A binder for this site on N-acetylmuramoyl-L-alanine amidase faces a mixed chemical problem. The surface is built largely from loops, which present acidic and basic side chains, aromatic rings and exposed backbone groups close together. Burying a polar group costs it its water, so the binder must supply partners with suitable charge and reach. All structures and binding outcomes here are computed predictions, not measurements.

Target sequence: MPNKTGPQRYPGASRDRWYQDDFGGRAMEVNVVVLHTTEGRSLPDYQGGALAPNLTAVPDPAAKKLKWYQHFDIDVSSRALRNKLGGVETNTLNVCQAELVGTCDPKTHAKWKDAGKAHIYWPQAPEWALLGVARFLAWMHIEHDVPLRGPTLWPAYPKSYGNEGGQRMSGAKWNGFKGVCGHMHVPENAHGDPGAVDFDRLIKLAKAALEE

Starting binder, a helical protein of 74 residues: SEEEIYRALKAAHDFLMEHGTIGELRQFENDLFERLSKVDPDSPVAKAARRLLKETLGGAEADARIEEVYRRRR

Backbone model:
């Protein structure tokens, strides 16, 4: 079966943290983007790549841009989600995983703000940061046919943790899903990122970016 | 005992869910995986940690990460 159709490298992304050679992955045909937040303020080392996504977006507030790092080809499965044997296919079939440096947790936001530590709080991301993600999603739509749509519920952390928020997909819904979602929507997972991201605005910006 | 250790880990987890940050909770999880990398897999602490991680991370993520820990130990 043909896999890896379309460009495998996001234009402008750095490969200074390339993990695919050491950690492999399966060839895929991506039609889902899963968004994560790193919950730190800088590019993580991902335990030497063992937990790395396909891409990481690092904010540059001075330039008002996201710096993208790419760790795996778009159509190669990465390690921010992992399948278990006999479980739901959460990462090796069709999923590109992107980590957003910053926090989705209002408590973390409050602590960093009080300490004067520069960061992105993704539920209230500045327009330039949200646009950086939106342009990536537009590129994924154009080049890899990822639909610019996703779930309607984006509860705030901590309600998004586990299954209490009501947003996490069943296995059946996940198996038919194409589009954009958060780690908090993936079945057989508990993490609550990216929380209360303004998804409607993100998609509106991504659709607008298609016209540029 | 395994049950006593599990209850202590569960209490710490629940405290962090209520009062901590998402980063503190993730660090607690990572500390448990680090503990698993160093202790006897048949020990009560290893069994309790695995039980808690599977309940709190979800089956796919927990199982995959636990397998990776034990693969690296070989």
């Amino acid at each position: 079966m043909p896999n890896k159709t379309g460009p495998q490298r996001y234009p402008g992304a750095s490969r200074d943290r390339w993990y695919q050679d050491d950690f492999g992955g399966r060839a895929m045909e991506v039609n889902v983007v899963v968004l994560h937040t790193t919950e730190g303020r800088s590019l993580p080392d991902y335990q030497g790549g063992a937990l790395a996504p396909n891409l990481t977006a690092v904010p540059d507030p001075a330039a008002k841009k996201l710096k993208w790092y790419q760790h795996f080809d778009i159509d190669v499965s990465s390690r921010a989600l992992r399948n278990k044997l006999g479980g739901v296919e959460t990462n090796t079939l069709n999923v590109c995983q992107a980590e957003l440096v910053g926090t989705c947790d209002p408590k973390t936001h409050a602590k960093w703000k009080d300490a004067g530590k520069a960061h992105i709080y993704w539920p209230q991301a500045p327009e330039w940061a949200l646009l950086g993600v939106a342009r990536f999603l537009a590129w994924m739509h154009i080049e890899h046919d990822v639909p610019l749509r996703g779930p309607t519920l984006w509860p705030a952390y901590p309600k998004s943790y586990g299954n209490e928020g009501g947003q996490r997909m069943s296995g059946a819904k996940w198996n038919g899903f194409k589009g954009v979602c958060g780690h908090m929507h993936v079945p057989e997972n508990a993490h609550g990122d990216p929380g209360a991201v303004d998804f409607d605005r993100l998609i509106k910006l991504a659709k607008a970016a298609l016209e540029e | 005992s395994e049950e006593e250790i599990y209850r202590a880990l569960k209490a710490a987890h629940d405290f962090l869910m209520e009062h901590g940050t998402i980063g503190e909770l993730r660090q607690f999880e990572n500390d448990l995986f680090e503990r698993l990398s160093k202790v006897d897999p048949d020990s009560p602490v290893a069994k309790a940690a695995r039980r808690l991680l599977k309940e709190t991370l979800g089956g796919a993520e927990a199982d995959a990460r636990i397998e990776e820990v034990y693969r690296r130990r070989r």

Each step mutates the binder and compares it with the parent, the best design so far.

Flag on H19D+I22E: a large predicted loss of affinity. Position 19 only grazes target K107 either way. In helix 2, I22 rests against target E39, D105 and Y157 and makes a backbone hydrogen bond to D105. Glutamate keeps these contacts but puts negative charge near target D193, in an already acidic patch. Repulsion is a plausible cause, although the two mutations are not tested apart.

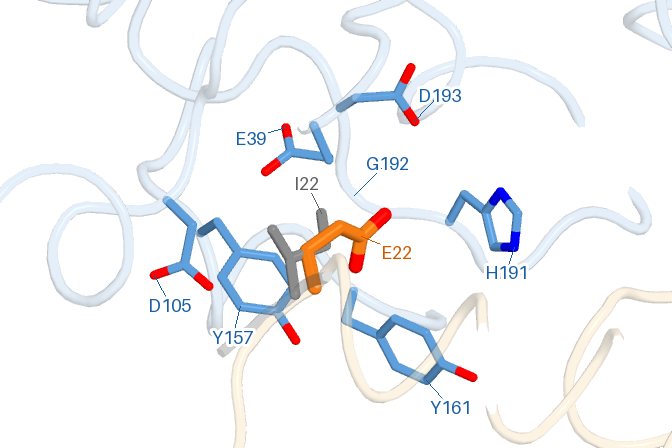
I22E beside target E39, D105, Y157 and D193, with the old side chain gray, the new one orange and target residues blue. Only one of the repeated predictions is pictured each time, with dashes for its possible hydrogen bonds; the description keeps to bonds found in a majority of the models.

The next change to the binder is E29Q, and predicted binding stays about the same. E29, in helix 2, hydrogen bonds to target H191, whereas the neutral amide bonds to target Y161. Binder E61 picks up H191, while binder D63 loses target K84. These exchanges may roughly cancel.

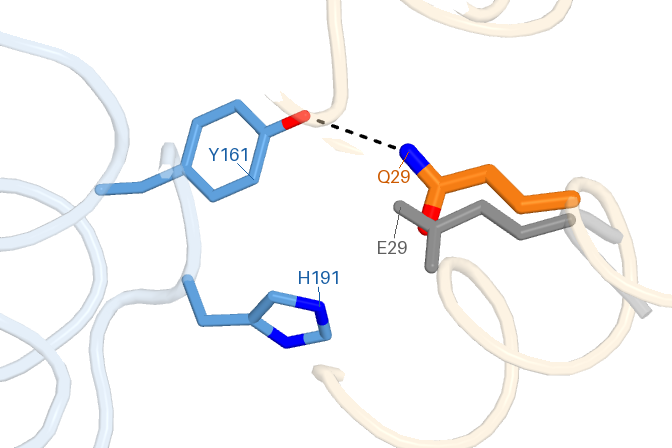
E29Q with target Y161 and H191.

Bottom line on R26K: much poorer predicted binding. From helix 2, R26 forms a salt bridge with target D193, hydrogen bonds to the backbone of target T37, and lies against target E39 and H191. Lysine retains only the H191 contact. Since both residues are positive, we infer that the site needs arginine's reach and its flat guanidinium group, which can donate hydrogen bonds in several directions.

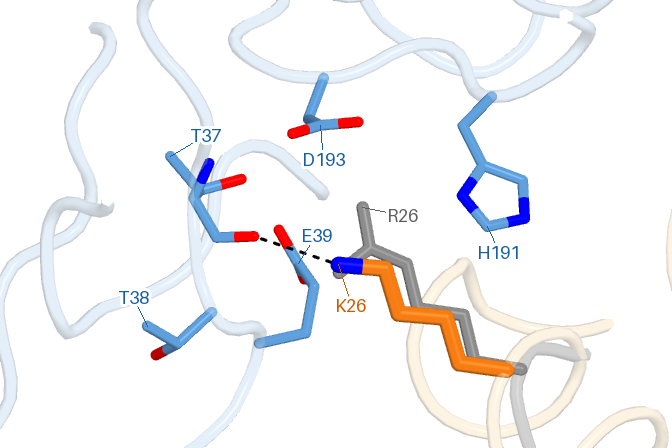
R26K among target T37, E39, H191 and D193.

The variant H13Y+G58Q+E61N is predicted to be on par with the parent. In helix 1, Y13 keeps histidine's hydrogen bond to target Y161 and adds packing. Positions 58 and 61 previously just brushed the target. Now Q58, in the loop before helix 4, bonds to target N163 and lies along target E188, N189 and A190, while N61 bonds to N189. However, binder L57 loses its packing on target H191, and binder D63 loses target K84. New contacts need not add up to a gain.

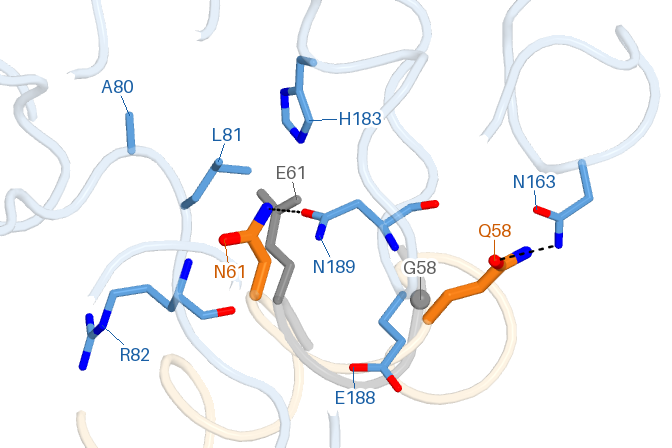
G58Q+E61N near target N163, E188 and N189.

If we introduce M17I+E18M+L57K, the prediction is far looser binding. In the parent, M17 sits against target Y161, the backbone of E18 bonds to target K107, and L57, in helix 3, covers target H191 and shares a backbone hydrogen bond with target A190. The variant cannot be placed reliably on the target, so there are no new contacts to interpret. Branching at 17 or charge at 57 could each disturb packing.

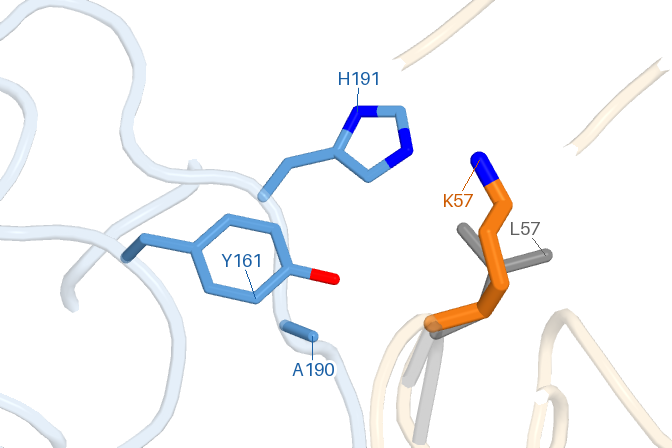
L57K with target Y161, A190 and H191.

For this binder, E18M+D63I is predicted to be roughly neutral. M18 preserves the backbone bond to target K107, which needs no particular side chain. In helix 4, isoleucine gives up the salt bridge from D63 to target K84 but still leans on that lysine. The bridge thus appears dispensable, and E18M seems an unlikely sole cause of the previous step's loss.

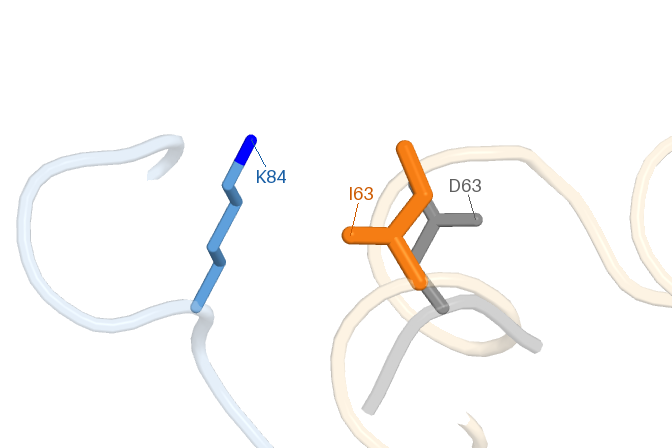
D63I beside target K84.

Flag on G59P+D63E: a predicted gain in affinity. G59, at the start of helix 4, shares a backbone hydrogen bond with target E188. Proline, which has no amide hydrogen, replaces that bond with packing against target K84 and E188. E63 also touches K84, without a salt bridge. Proline often suits the first turn of a helix and may stiffen this one, though this step cannot divide the credit. Both mutations enter the parent.

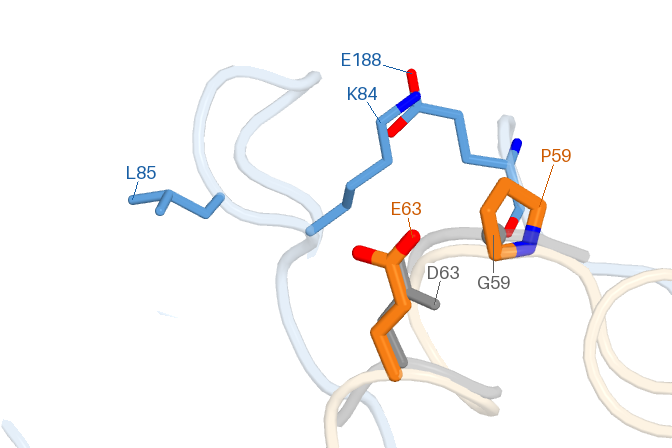
G59P+D63E with target K84 and E188.

We now change the binder by E29Q+E63D+E68D, and the predicted outcome is little change. Q29 loses its hold on target H191, which binder R26 and E61 now hydrogen bond to, and D63 has no lasting target contact. In helix 4, E68 pairs with target R79 in this parent, whereas the shorter D68 pairs with both R79 and R82. Gains and losses may offset each other, and the parent stays.

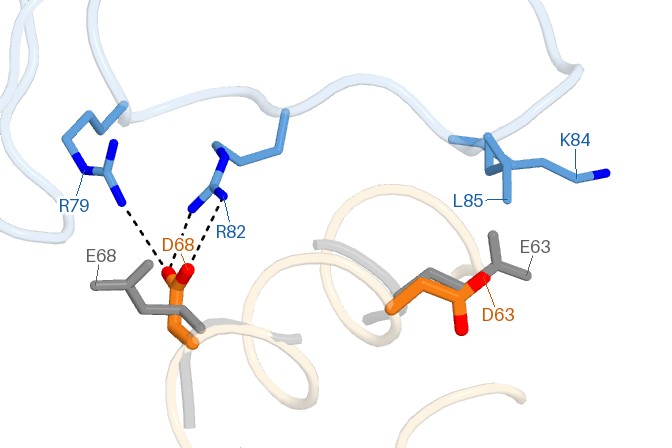
E63D+E68D near target R79, R82 and K84.

Bottom line on A64Q: poorer predicted binding. A64, in helix 4, sits against target R82. Glutamine keeps that contact, extends to target N83 and hydrogen bonds to its backbone. The added contacts do not explain the decline, but a longer side chain may be costly to accommodate where a methyl group suffices.

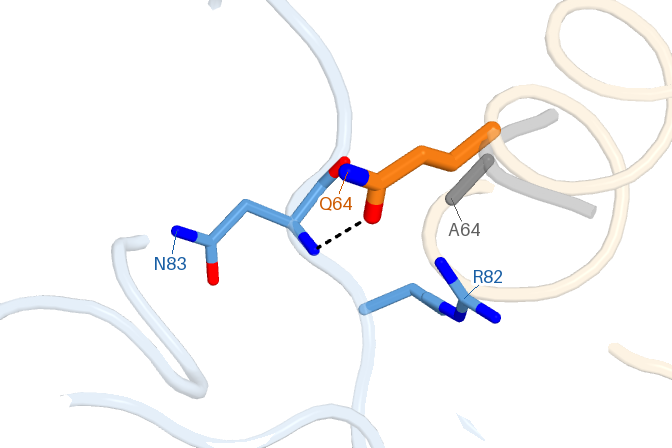
A64Q against target R82 and N83.

The variant E55L+G58S+A64L is predicted to bind more loosely than the parent. Position 55, in helix 3, goes from slight target contact to nothing stable. S58 gains a hydrogen bond to the backbone of target E188, and L64 still meets target R82. Elsewhere, binder H13, R26 and P59 lose packing, and binder R65 approaches the like charge of R82. No mutation is isolated, but both larger residues tried at 64, polar and nonpolar, accompany a decline.

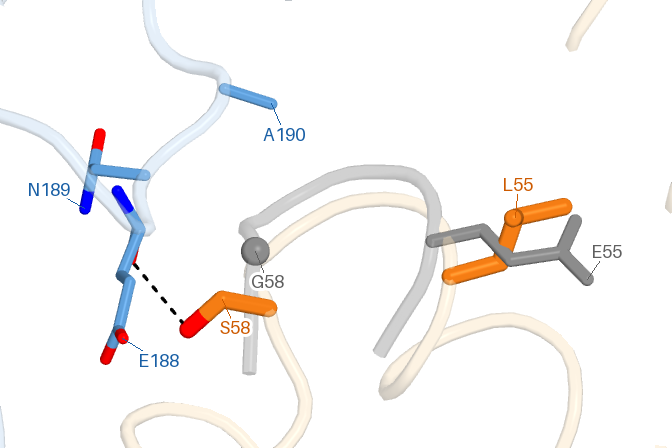
E55L+G58S near target E188, N189 and A190.

If we introduce R26L+P59V, we expect looser binding. Leucine touches target E39 but cannot make arginine's bonds to target T37 and D193. V59 stays against target K84 and restores the backbone bond to target E188. Losing the arginine network is a likely cause, as with R26K, although the drop is smaller here and valine's share is unknown.

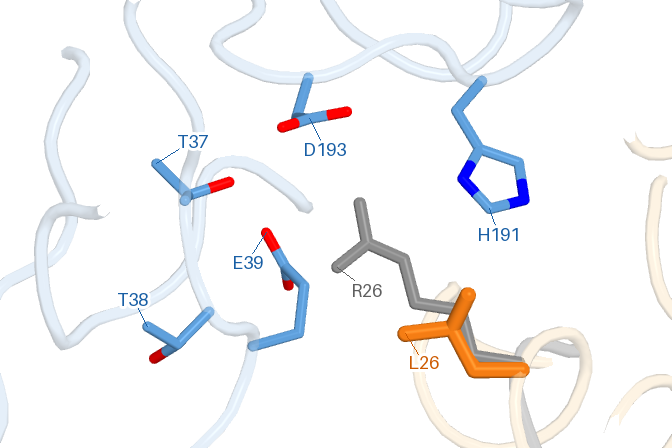
R26L among target T37, E39, H191 and D193.

For this binder, T56S is predicted to help binding. At this helix 3 position, both residues hydrogen bond to target Y161 through their backbone, so the contacts do not account for the gain. Serine lacks threonine's branching methyl group and may fit the helix more comfortably. The parent now carries T56S along with G59P+D63E.

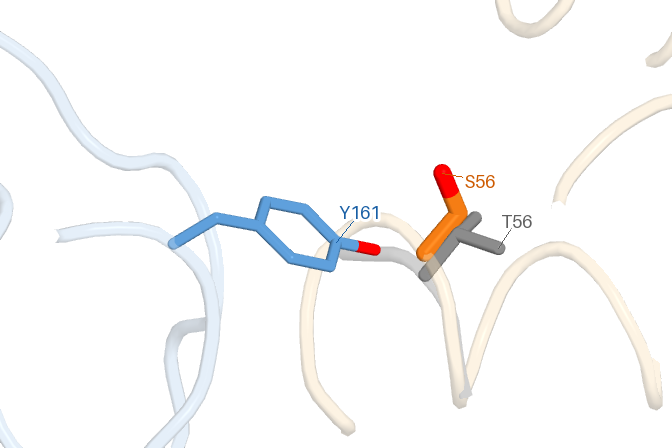
T56S beside target Y161.

Flag on E24D+E29N+R72E: a large predicted loss of affinity. In the parent, E24 of helix 2 forms a salt bridge with target K111, E29 bonds to and lies against target H191, and R72 of helix 4 only skims target F23 and A50. The model finds no trustworthy arrangement for the variant. Shortening the helix 2 side chains may leave their partners out of reach, but the charge reversal at 72 could also contribute.

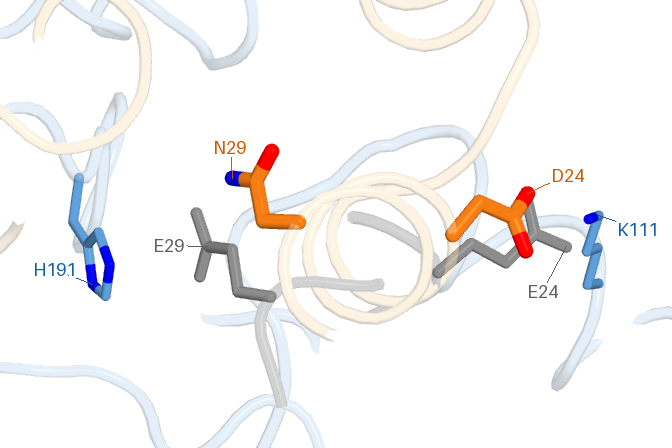
E24D+E29N with target K111 and H191.

The binder next receives A60S, and predicted binding is about unchanged. A60, in the first turn of helix 4, packs against target K84 and E188 and shares a backbone bond with E188. Serine keeps the E188 contacts and adds hydrogen bonds to the K84 backbone, but neither it nor binder P59 now packs on K84. This looks like an even trade, and the parent keeps alanine.

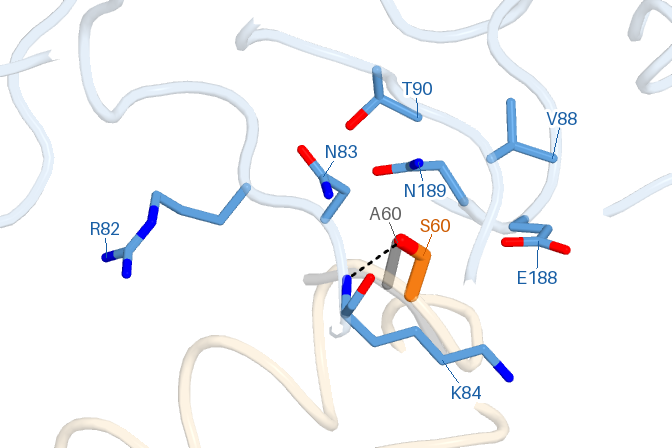
A60S near target K84 and E188.

Bottom line on A60S+E61Q+E68D: improved predicted binding. Here S60 retains alanine's contacts with target K84 and E188 and adds a hydrogen bond to E188. E61 had only glancing contacts, whereas Q61 bonds to the backbone of target A80 and R82. D68 again bridges target R79 and R82. An amide can donate hydrogen bonds and removes a negative charge near E188, which may suit this spot. A60S was neutral alone and E68D was part of a neutral set, so either E61Q or the combination may be responsible. All three are kept.

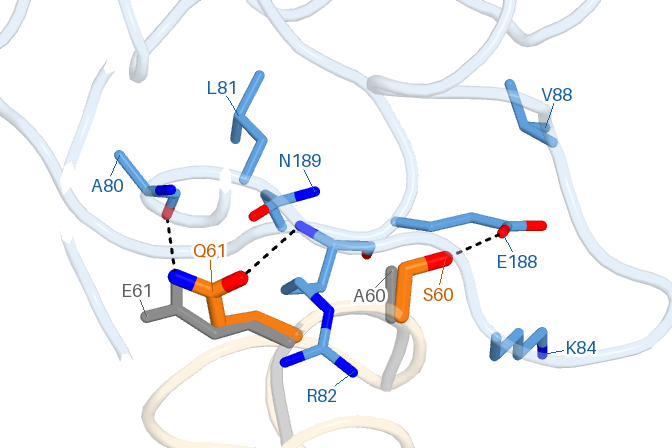
A60S+E61Q with target A80, R82, K84 and E188.

The best design overall is therefore T56S+G59P+A60S+E61Q+D63E+E68D. It is predicted to bind far better than the start, with a confidently modelled interface.

Final sequence: SEEEIYRALKAAHDFLMEHGTIGELRQFENDLFERLSKVDPDSPVAKAARRLLKESLGPSQAEARIEDVYRRRR

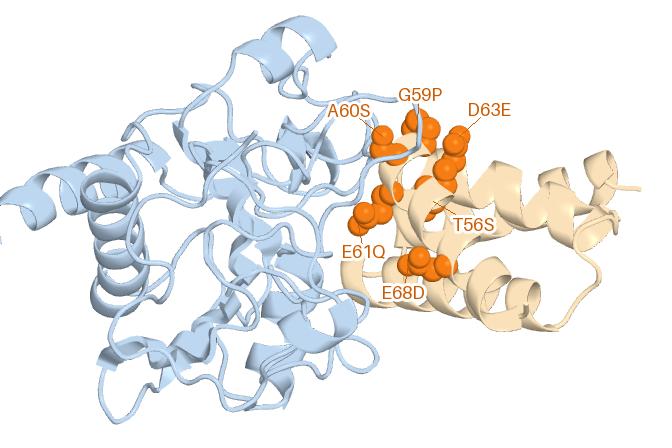
The final complex, with the target pale blue, the binder pale orange and side chains that differ from the start as orange spheres.

For this target, the predictions favor arginine at binder position 26, the best-supported requirement, to reach target D193 and the T37 backbone. They also favor keeping the uncharged I22 against the acidic patch, although that evidence comes from a double mutation. Binder H13, M17 and L25 surround target Y161, L57 and E29 engage target H191, and E24 pairs with target K111. These persist in the best design, but their individual worth is less certain, and glutamine is tolerated at 29.

Around the junction of helices 3 and 4, the favored binder residues are serine at 56, proline at 59, a small side chain at 60 and an amide at 61, with only serine 56 shown to help on its own. Further along, alanine at 64 and an acid at 68 face the target's arginines, while 63 appears permissive. The predictions argue against replacing R26, even with lysine, placing an acid at 22, or enlarging 64, and they suggest caution about shortening 24 and 29 together.